Sequence variants of a minibinder against a DUF397 domain-containing protein

The target is a DUF397 domain-containing protein from Thermomonosporaceae. Its binding site consists mostly of β-strands and neighbouring loops.

Target sequence: MKNARTAELERDFPAWMVWVSRQGACWGAVRRDPKSNLTPTVIADSEDELRAALAVQPSGGELSR

Starting sequence of the 82-residue minibinder: SNYGLSEEELREVEEIAEGGIEAFKKALRAQGIPFSENSPLFEFYVEGLYELIKQLFAKGKIDEIEESIDFFNKSFVKIFAQ

The two are predicted to dock like this:
């Protein structure tokens, strides 16, 4: 589902689409622009965990190896 | 990466992914969105779907898989529609 918390994450990480499960126990993100050699998706147990995971993802301006 | 999943778990991942891919293609066709299974964008989708399911298995979130695939597929329908 989408809500104010997922929208805030999407504002902070505009390269990603973010969702959360109905029970709030699963957070996910998918990369908007396909890039070879970059992960297309990230799953986390919480908003804070997802935020931390997205913060270390390559921006896509340079290829991650 | 396989996250330490067993061979049986990886077979389950593949079966679930195949079902997810078929549902995705059906959604694209229903919306009249052209696609090629050989395109880089489709390969990116498949890679992402497998990664999603494997991560959910590794975290013990088996009961989240159906909802997560549904949302993942909807997100990629938007990407393909661009």
């Amino acid at each position: 589902m989408k809500n104010a918390r997922t929208a805030e994450l999407e504002r902070d990480f505009p390269a990603w689409m973010v969702w959360v499960s109905r029970q709030g126990a699963c957070w996910g993100a998918v990369r908007r622009d396909p890039k070879s050699n970059l992960t297309p998706t990230v799953i986390a147990d919480s908003e804070d965990e997802l935020r931390a995971a997205l913060a270390v993802q390559p921006s896509g301006g340079e290829l991650s190896r | 990466s396989n996250y330490g999943l067993s061979e049986e778990e990886l077979r389950e991942v593949e079966e679930i992914a195949e079902g997810g891919i078929e549902a995705f293609k059906k959604a694209l066709r229903a919306q009249g969105i052209p696609f090629s299974e050989n395109s880089p964008l489709f390969e990116f989708y498949v890679e992402g779907l497998y990664e999603l399911i494997k991560q959910l298995f590794a975290k013990g979130k088996i009961d989240e898989i159906e909802e997560s695939i549904d949302f993942f597929n909807k997100s990629f329908v938007k990407i393909f529609a661009q």

The binder's second and third helices lie against target strand residues that include Met17, Trp19, Val30, Thr41 and Ile43. All structures and binding outcomes here are computed rather than measured. Each design is made from, and compared with, the best sequence so far, called the parent sequence.

Design 1. The E67M variant is predicted to lose much of its affinity for the target. In the parent sequence, Glu67 on helix 3 packs against target Ser21 and Arg22, forming a salt bridge with the arginine and a hydrogen bond to its backbone. With methionine, the binder cannot be placed reliably, plausibly because a neutral side chain cannot replace the charge pairing. Glu67 stays.

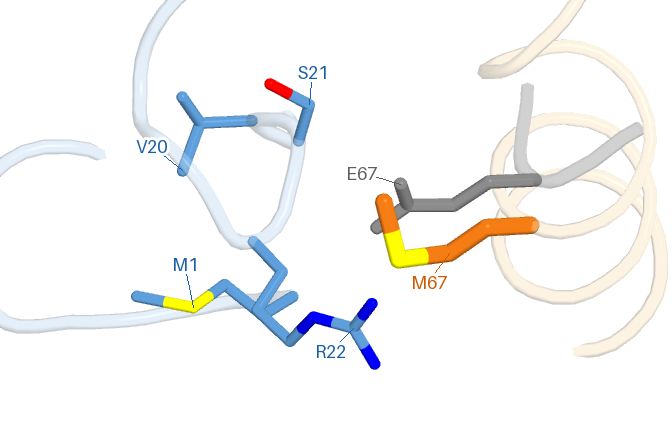
E67M is shown with the old side chain in gray, the new one in orange, and target Met1, Val20, Ser21 and Arg22 in blue. In every panel, a dashed line is a polar contact in that particular model; the discussion ignores those that don't recur across predictions.

Design 2. For L41E+F71G, predicted affinity falls relative to the parent sequence. Leu41 on helix 2 rests against target Pro34, whereas Glu41 finds no lasting partner. Phe71 on helix 3 covers target Met1 and Trp19, whereas Gly71 only grazes Trp19. Binder Lys59 also loses its salt bridge to target Asp45. Both edits remove nonpolar packing, so either could be responsible, and neither is kept.

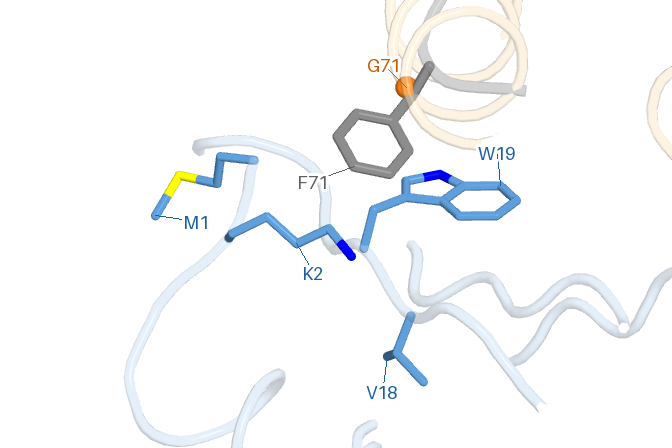
F71G is shown with target Met1, Lys2, Val18 and Trp19.

Design 3. Set against the parent sequence, E64R+F72L shows inferior modelled binding. On helix 3, Glu64 originally contacts target Cys26, and Phe72 contacts target Trp19 and Val30. The variant binds in a different pose, with Arg64 brushing target Asp33, Pro34 and Leu63, and Leu72 retaining only Val30. The effects of charge reversal and ring removal cannot be separated, and both edits are dropped.

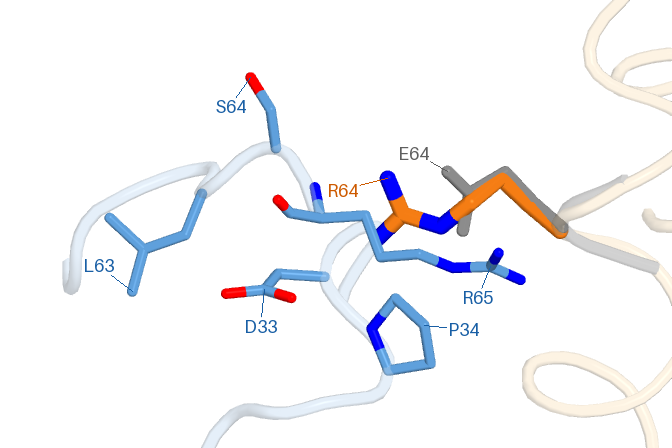
E64R is shown with the old binder overlaid on the new pose, near target Asp33, Pro34 and Leu63.

Design 4. F76W is predicted to stabilize the complex. Phe76 on helix 3 touches target Val30, and tryptophan keeps that contact while also reaching target Pro34. The larger ring probably helps by spanning the nonpolar surface between the strand and the adjoining loop. F76W enters the parent sequence.

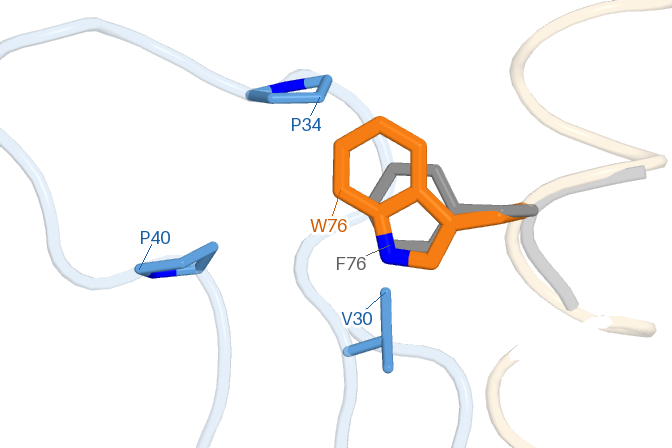
F76W is shown with target Val30, Pro34 and Pro40.

Design 5. One would expect the L56F variant to bind far more weakly than the parent sequence. Leu56 on helix 2 makes only glancing contact with target Cys26 and Ile43, and phenylalanine yields no dependable model of the complex. Light contact need not mean spare room, and a rigid ring may simply not fit here. Leu56 is retained.

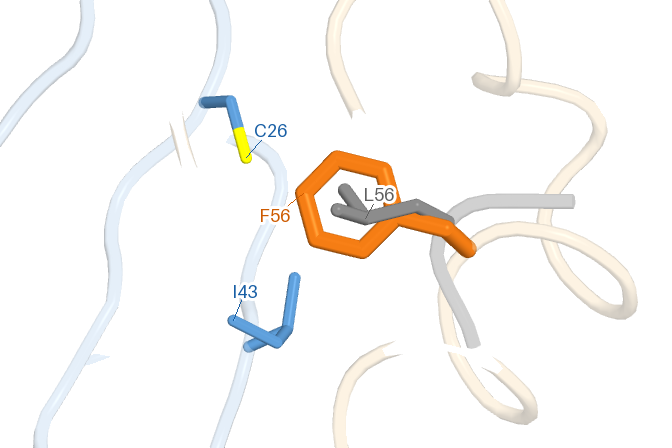
L56F is shown with target Cys26 and Ile43.

Design 6. Introducing F71Y into the binder raises its predicted affinity. Tyrosine preserves the packing of this helix 3 position against target Met1 and Trp19 and adds a hydrogen bond to the Met1 backbone. The gain likely comes from the hydroxyl, which supplies a polar contact without sacrificing the aromatic ring. F71Y is carried forward.

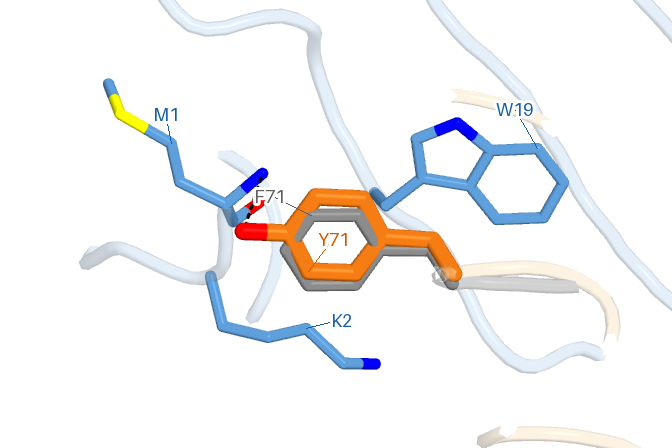
F71Y is shown with target Met1, Lys2 and Trp19.

Design 7. The G48N variant is predicted to keep roughly the affinity of the parent sequence. Gly48 on helix 2 makes a backbone hydrogen bond to target Thr41, while Asn48 instead lies against target Pro40. Among other shifts, binder Gln82 gains a hydrogen bond to the backbone of target Arg32, and binder Gln55 loses its bond to the Thr41 backbone. Gains and losses appear to cancel, and Gly48 stays.

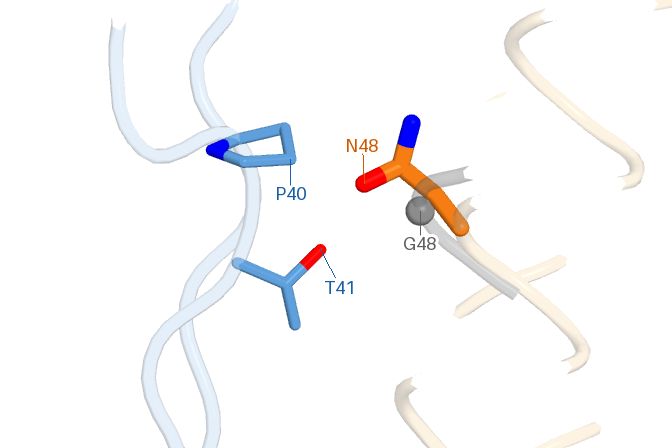
G48N is shown with target Pro40 and Thr41.

Design 8. For I79W, computed affinity falls sharply. Ile79 on helix 3 sits among target Met17, Arg32 and Pro34, and with tryptophan there is no trustworthy binding arrangement. The indole is probably too bulky for this space, although it is accommodated one helical turn away at position 76. The edit is not kept.

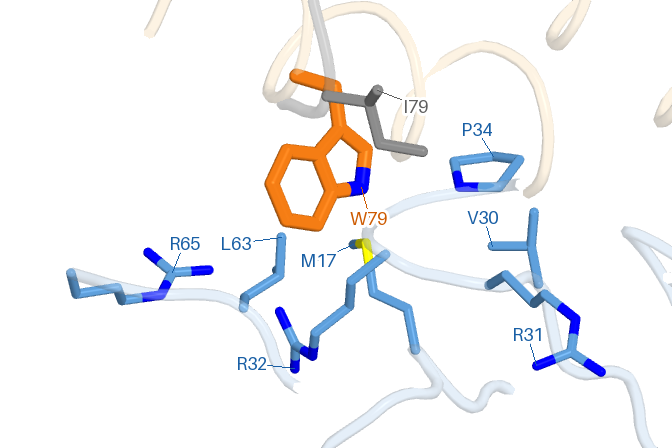
I79W is shown with target residues including Met17, Val30, Arg32 and Pro34.

Design 9. Compared with the parent sequence, I53L+S68A shows far superior predicted binding. Position 53 on helix 2 has no persistent target contact with either side chain. On helix 3, Ser68 only skims target Trp19 and Cys26, whereas Ala68 packs against Trp19. Binder Glu51 gains contact with target Pro40, while binder Leu52 loses target Trp19 and Thr41, and binder Gly48 loses its hydrogen bond to Thr41. Alanine may suit the indole surface better than serine, and both edits may favor helix formation, but neither can be credited alone. Both are carried forward.

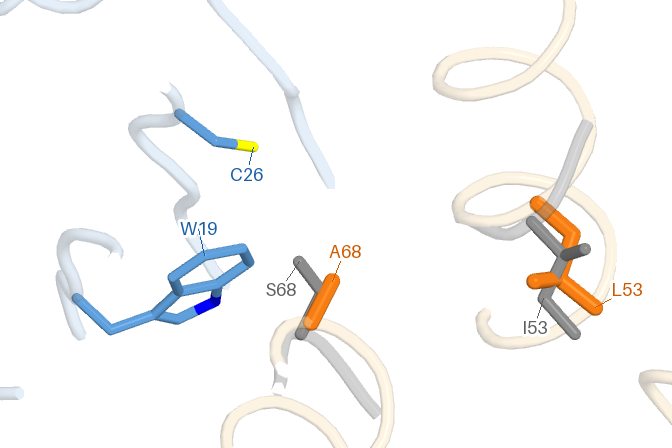
I53L+S68A is shown with target Trp19 and Cys26.

Design 10. A68L is predicted to destabilize the complex. Leucine keeps alanine's contact with target Trp19 and extends to target Ser21 and Cys26. Binder Glu64 trades its Cys26 packing for a hydrogen bond to Ser21, and binder Glu51 loses target Pro40. The larger side chain touches more of the target but may crowd the close approach of helix 3. Ala68 stays.

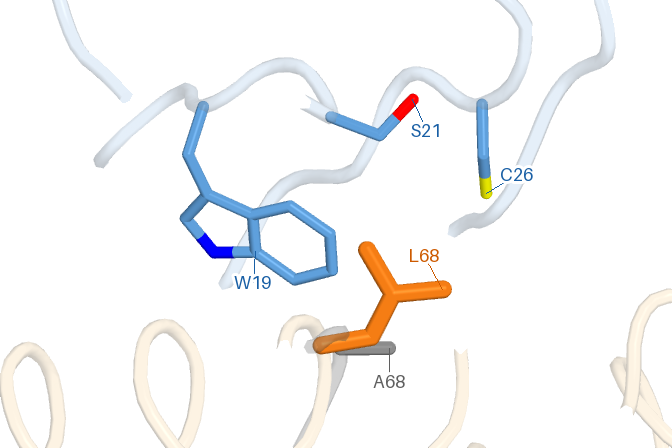
A68L is shown with target Trp19, Ser21 and Cys26.

Design 11. One would expect the F44L variant to bind about as tightly as the parent sequence. Phe44 on helix 2 lies against target Pro34 and Lys35, and leucine against Pro34 and Ser36 of the same loop. An aromatic ring seems unnecessary here, but the edit offers no advantage and is not adopted.

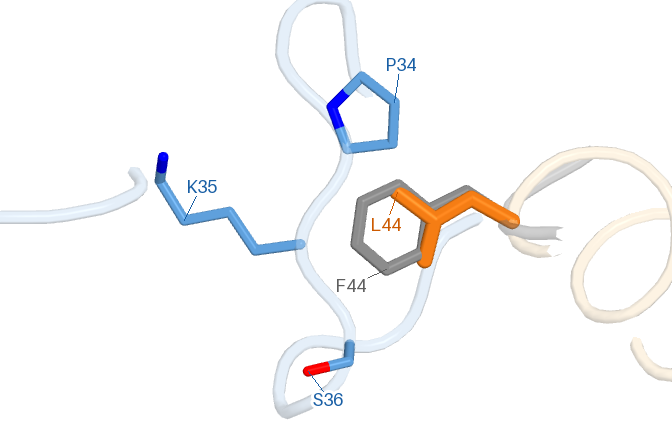
F44L is shown with target Pro34, Lys35 and Ser36.

Design 12. Introducing L52F+K59H into helix 2 lowers predicted affinity. Leu52 contacts target Ile43, and Phe52 adds target Trp19 and Thr41. His59 still touches Ile43, but a hydrogen bond to target Asp45 replaces the lysine's salt bridges with target Asp45 and Glu49. The shorter, mostly neutral histidine may suit this acidic patch poorly, though crowding by Phe52 could also contribute. Neither edit is kept.

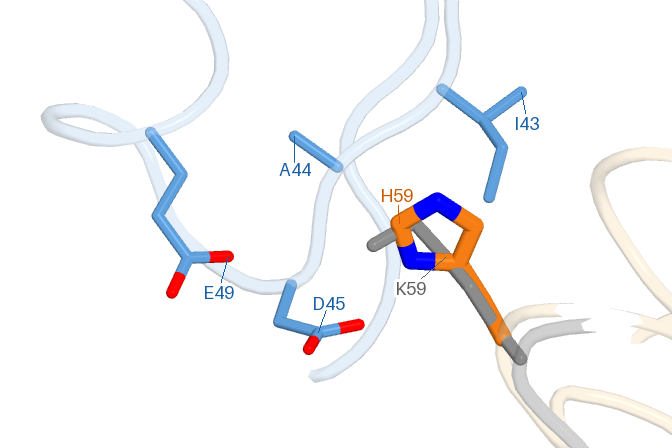
K59H is shown with target Ile43, Ala44, Asp45 and Glu49.

Design 13. The G48A variant is expected to retain about the same affinity as the parent sequence. Gly48 now only brushes target Pro40 and Thr41, and alanine settles against Pro40 with no other contacts changing. The added methyl group seems to be tolerated without contributing much, and glycine is retained.

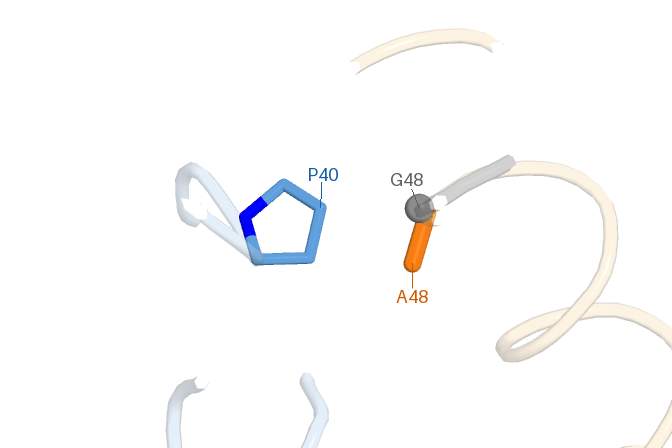
G48A is shown with target Pro40.

Design 14. For G48M, predicted affinity drops steeply. Methionine contacts target Pro40, as asparagine and alanine do, but binder Glu51 loses its packing against target Pro40 and Thr41. Binder Gln55 also loses its hydrogen bond to the Thr41 backbone, although the same loss in G48N carries no net penalty. The longer side chain may disturb the seating of helix 2 in a way that shorter ones do not. Gly48 stays.

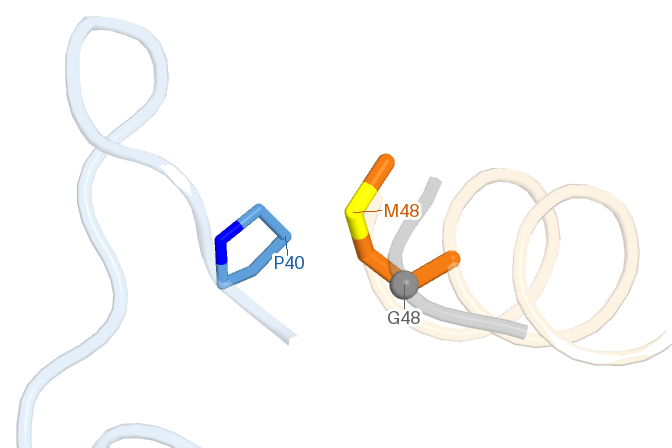
G48M is shown with target Pro40.

Design 15. Set against the parent sequence, F44S is essentially indistinguishable in modelled binding. Serine gives up the phenylalanine's packing against target Pro34 and Lys35 and scarcely reaches Pro34. Together with F44L, this suggests that position 44 contributes little despite lying at the interface. The parent sequence is unchanged.

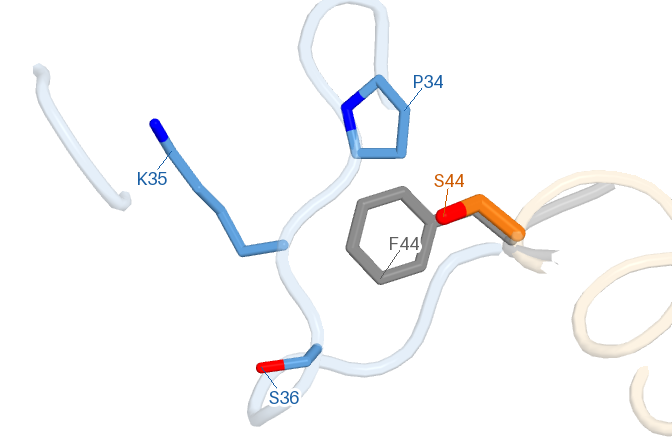
F44S is shown with target Pro34, Lys35 and Ser36.

Design 16. S75V+I79M is predicted to destabilize the complex severely. On helix 3, Val75 keeps the serine's contacts with target Met17 and Val30, while Met79 keeps target Arg32 but loses the isoleucine's contact with Met17. Binder Phe72 also loses target Thr41. These modest changes do not readily explain so large an effect. Valine's branching within a helix or methionine's different shape could contribute, and both edits are dropped.

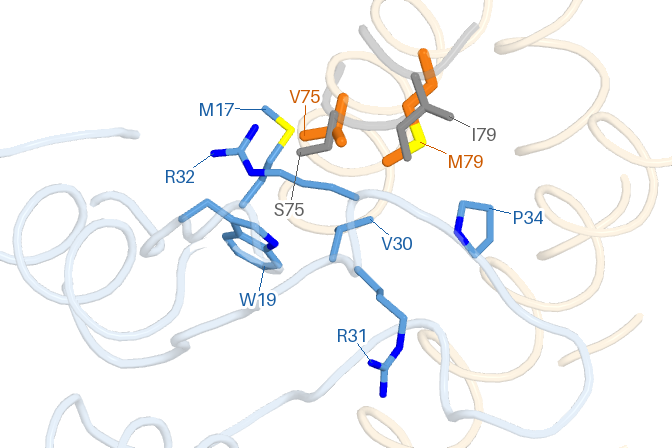
S75V+I79M is shown with target residues including Met17, Val30 and Arg32.

Design 17. One would expect the K61N variant to bind much more weakly than the parent sequence. Lys61, in the loop between helices 2 and 3, forms a salt bridge with target Asp45, hydrogen-bonds to the backbone of target Ala25 and lies against target Cys26. Asn61 holds no stable contact, and the binder adopts another pose. Asparagine probably lacks the reach and charge to link these target loops. Lys61 stays.

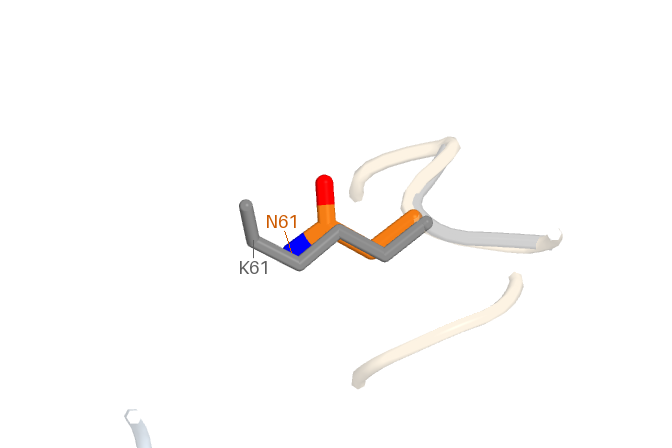
K61N is shown with the old binder overlaid on the new pose and no target residue near enough to be drawn.

The best sequence overall is that of design 9, which carries I53L+S68A+F71Y+F76W. Its interface is modelled with confidence, and it is predicted to bind far better than the starting sequence.

Final sequence: SNYGLSEEELREVEEIAEGGIEAFKKALRAQGIPFSENSPLFEFYVEGLYELLKQLFAKGKIDEIEEAIDYFNKSWVKIFAQ

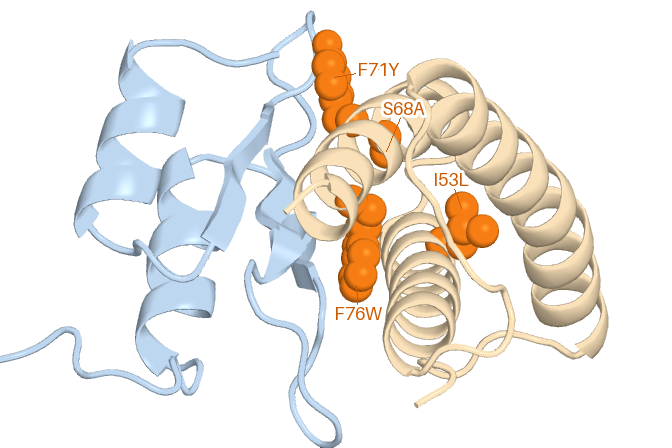
The final complex is shown with the target in pale blue, the binder in pale orange and the side chains that differ from the start as orange spheres.

For this target, the predictions favor a closely fitted, largely nonpolar face on binder helix 3. It presents a small alanine at position 68 to target Trp19, a tyrosine at 71 that covers Trp19 and bonds to the backbone of target Met1, and a tryptophan at 76 across target Val30 and Pro34. The advantage of Ala68 over serine is seen only together with Leu53. Binder Phe72, Ser75 and Ile79 complete this face over target Val30 and Met17, while Leu52, Gln55 and Leu56 on helix 2 meet target Ile43.

Around that face, the predictions favor complementary charges: binder Glu67 for target Arg22, and binder Lys61 for target Asp45. Binder Lys59 pairs with target Asp45 and Glu49, though the evidence for its importance comes from a combined edit. Binder position 44 tolerates leucine or serine, and position 48 accepts glycine, alanine or asparagine. The changes to avoid are loss of charge at 61 or 67 and excess bulk, specifically methionine at 48, phenylalanine at 56, leucine at 68 and tryptophan at 79.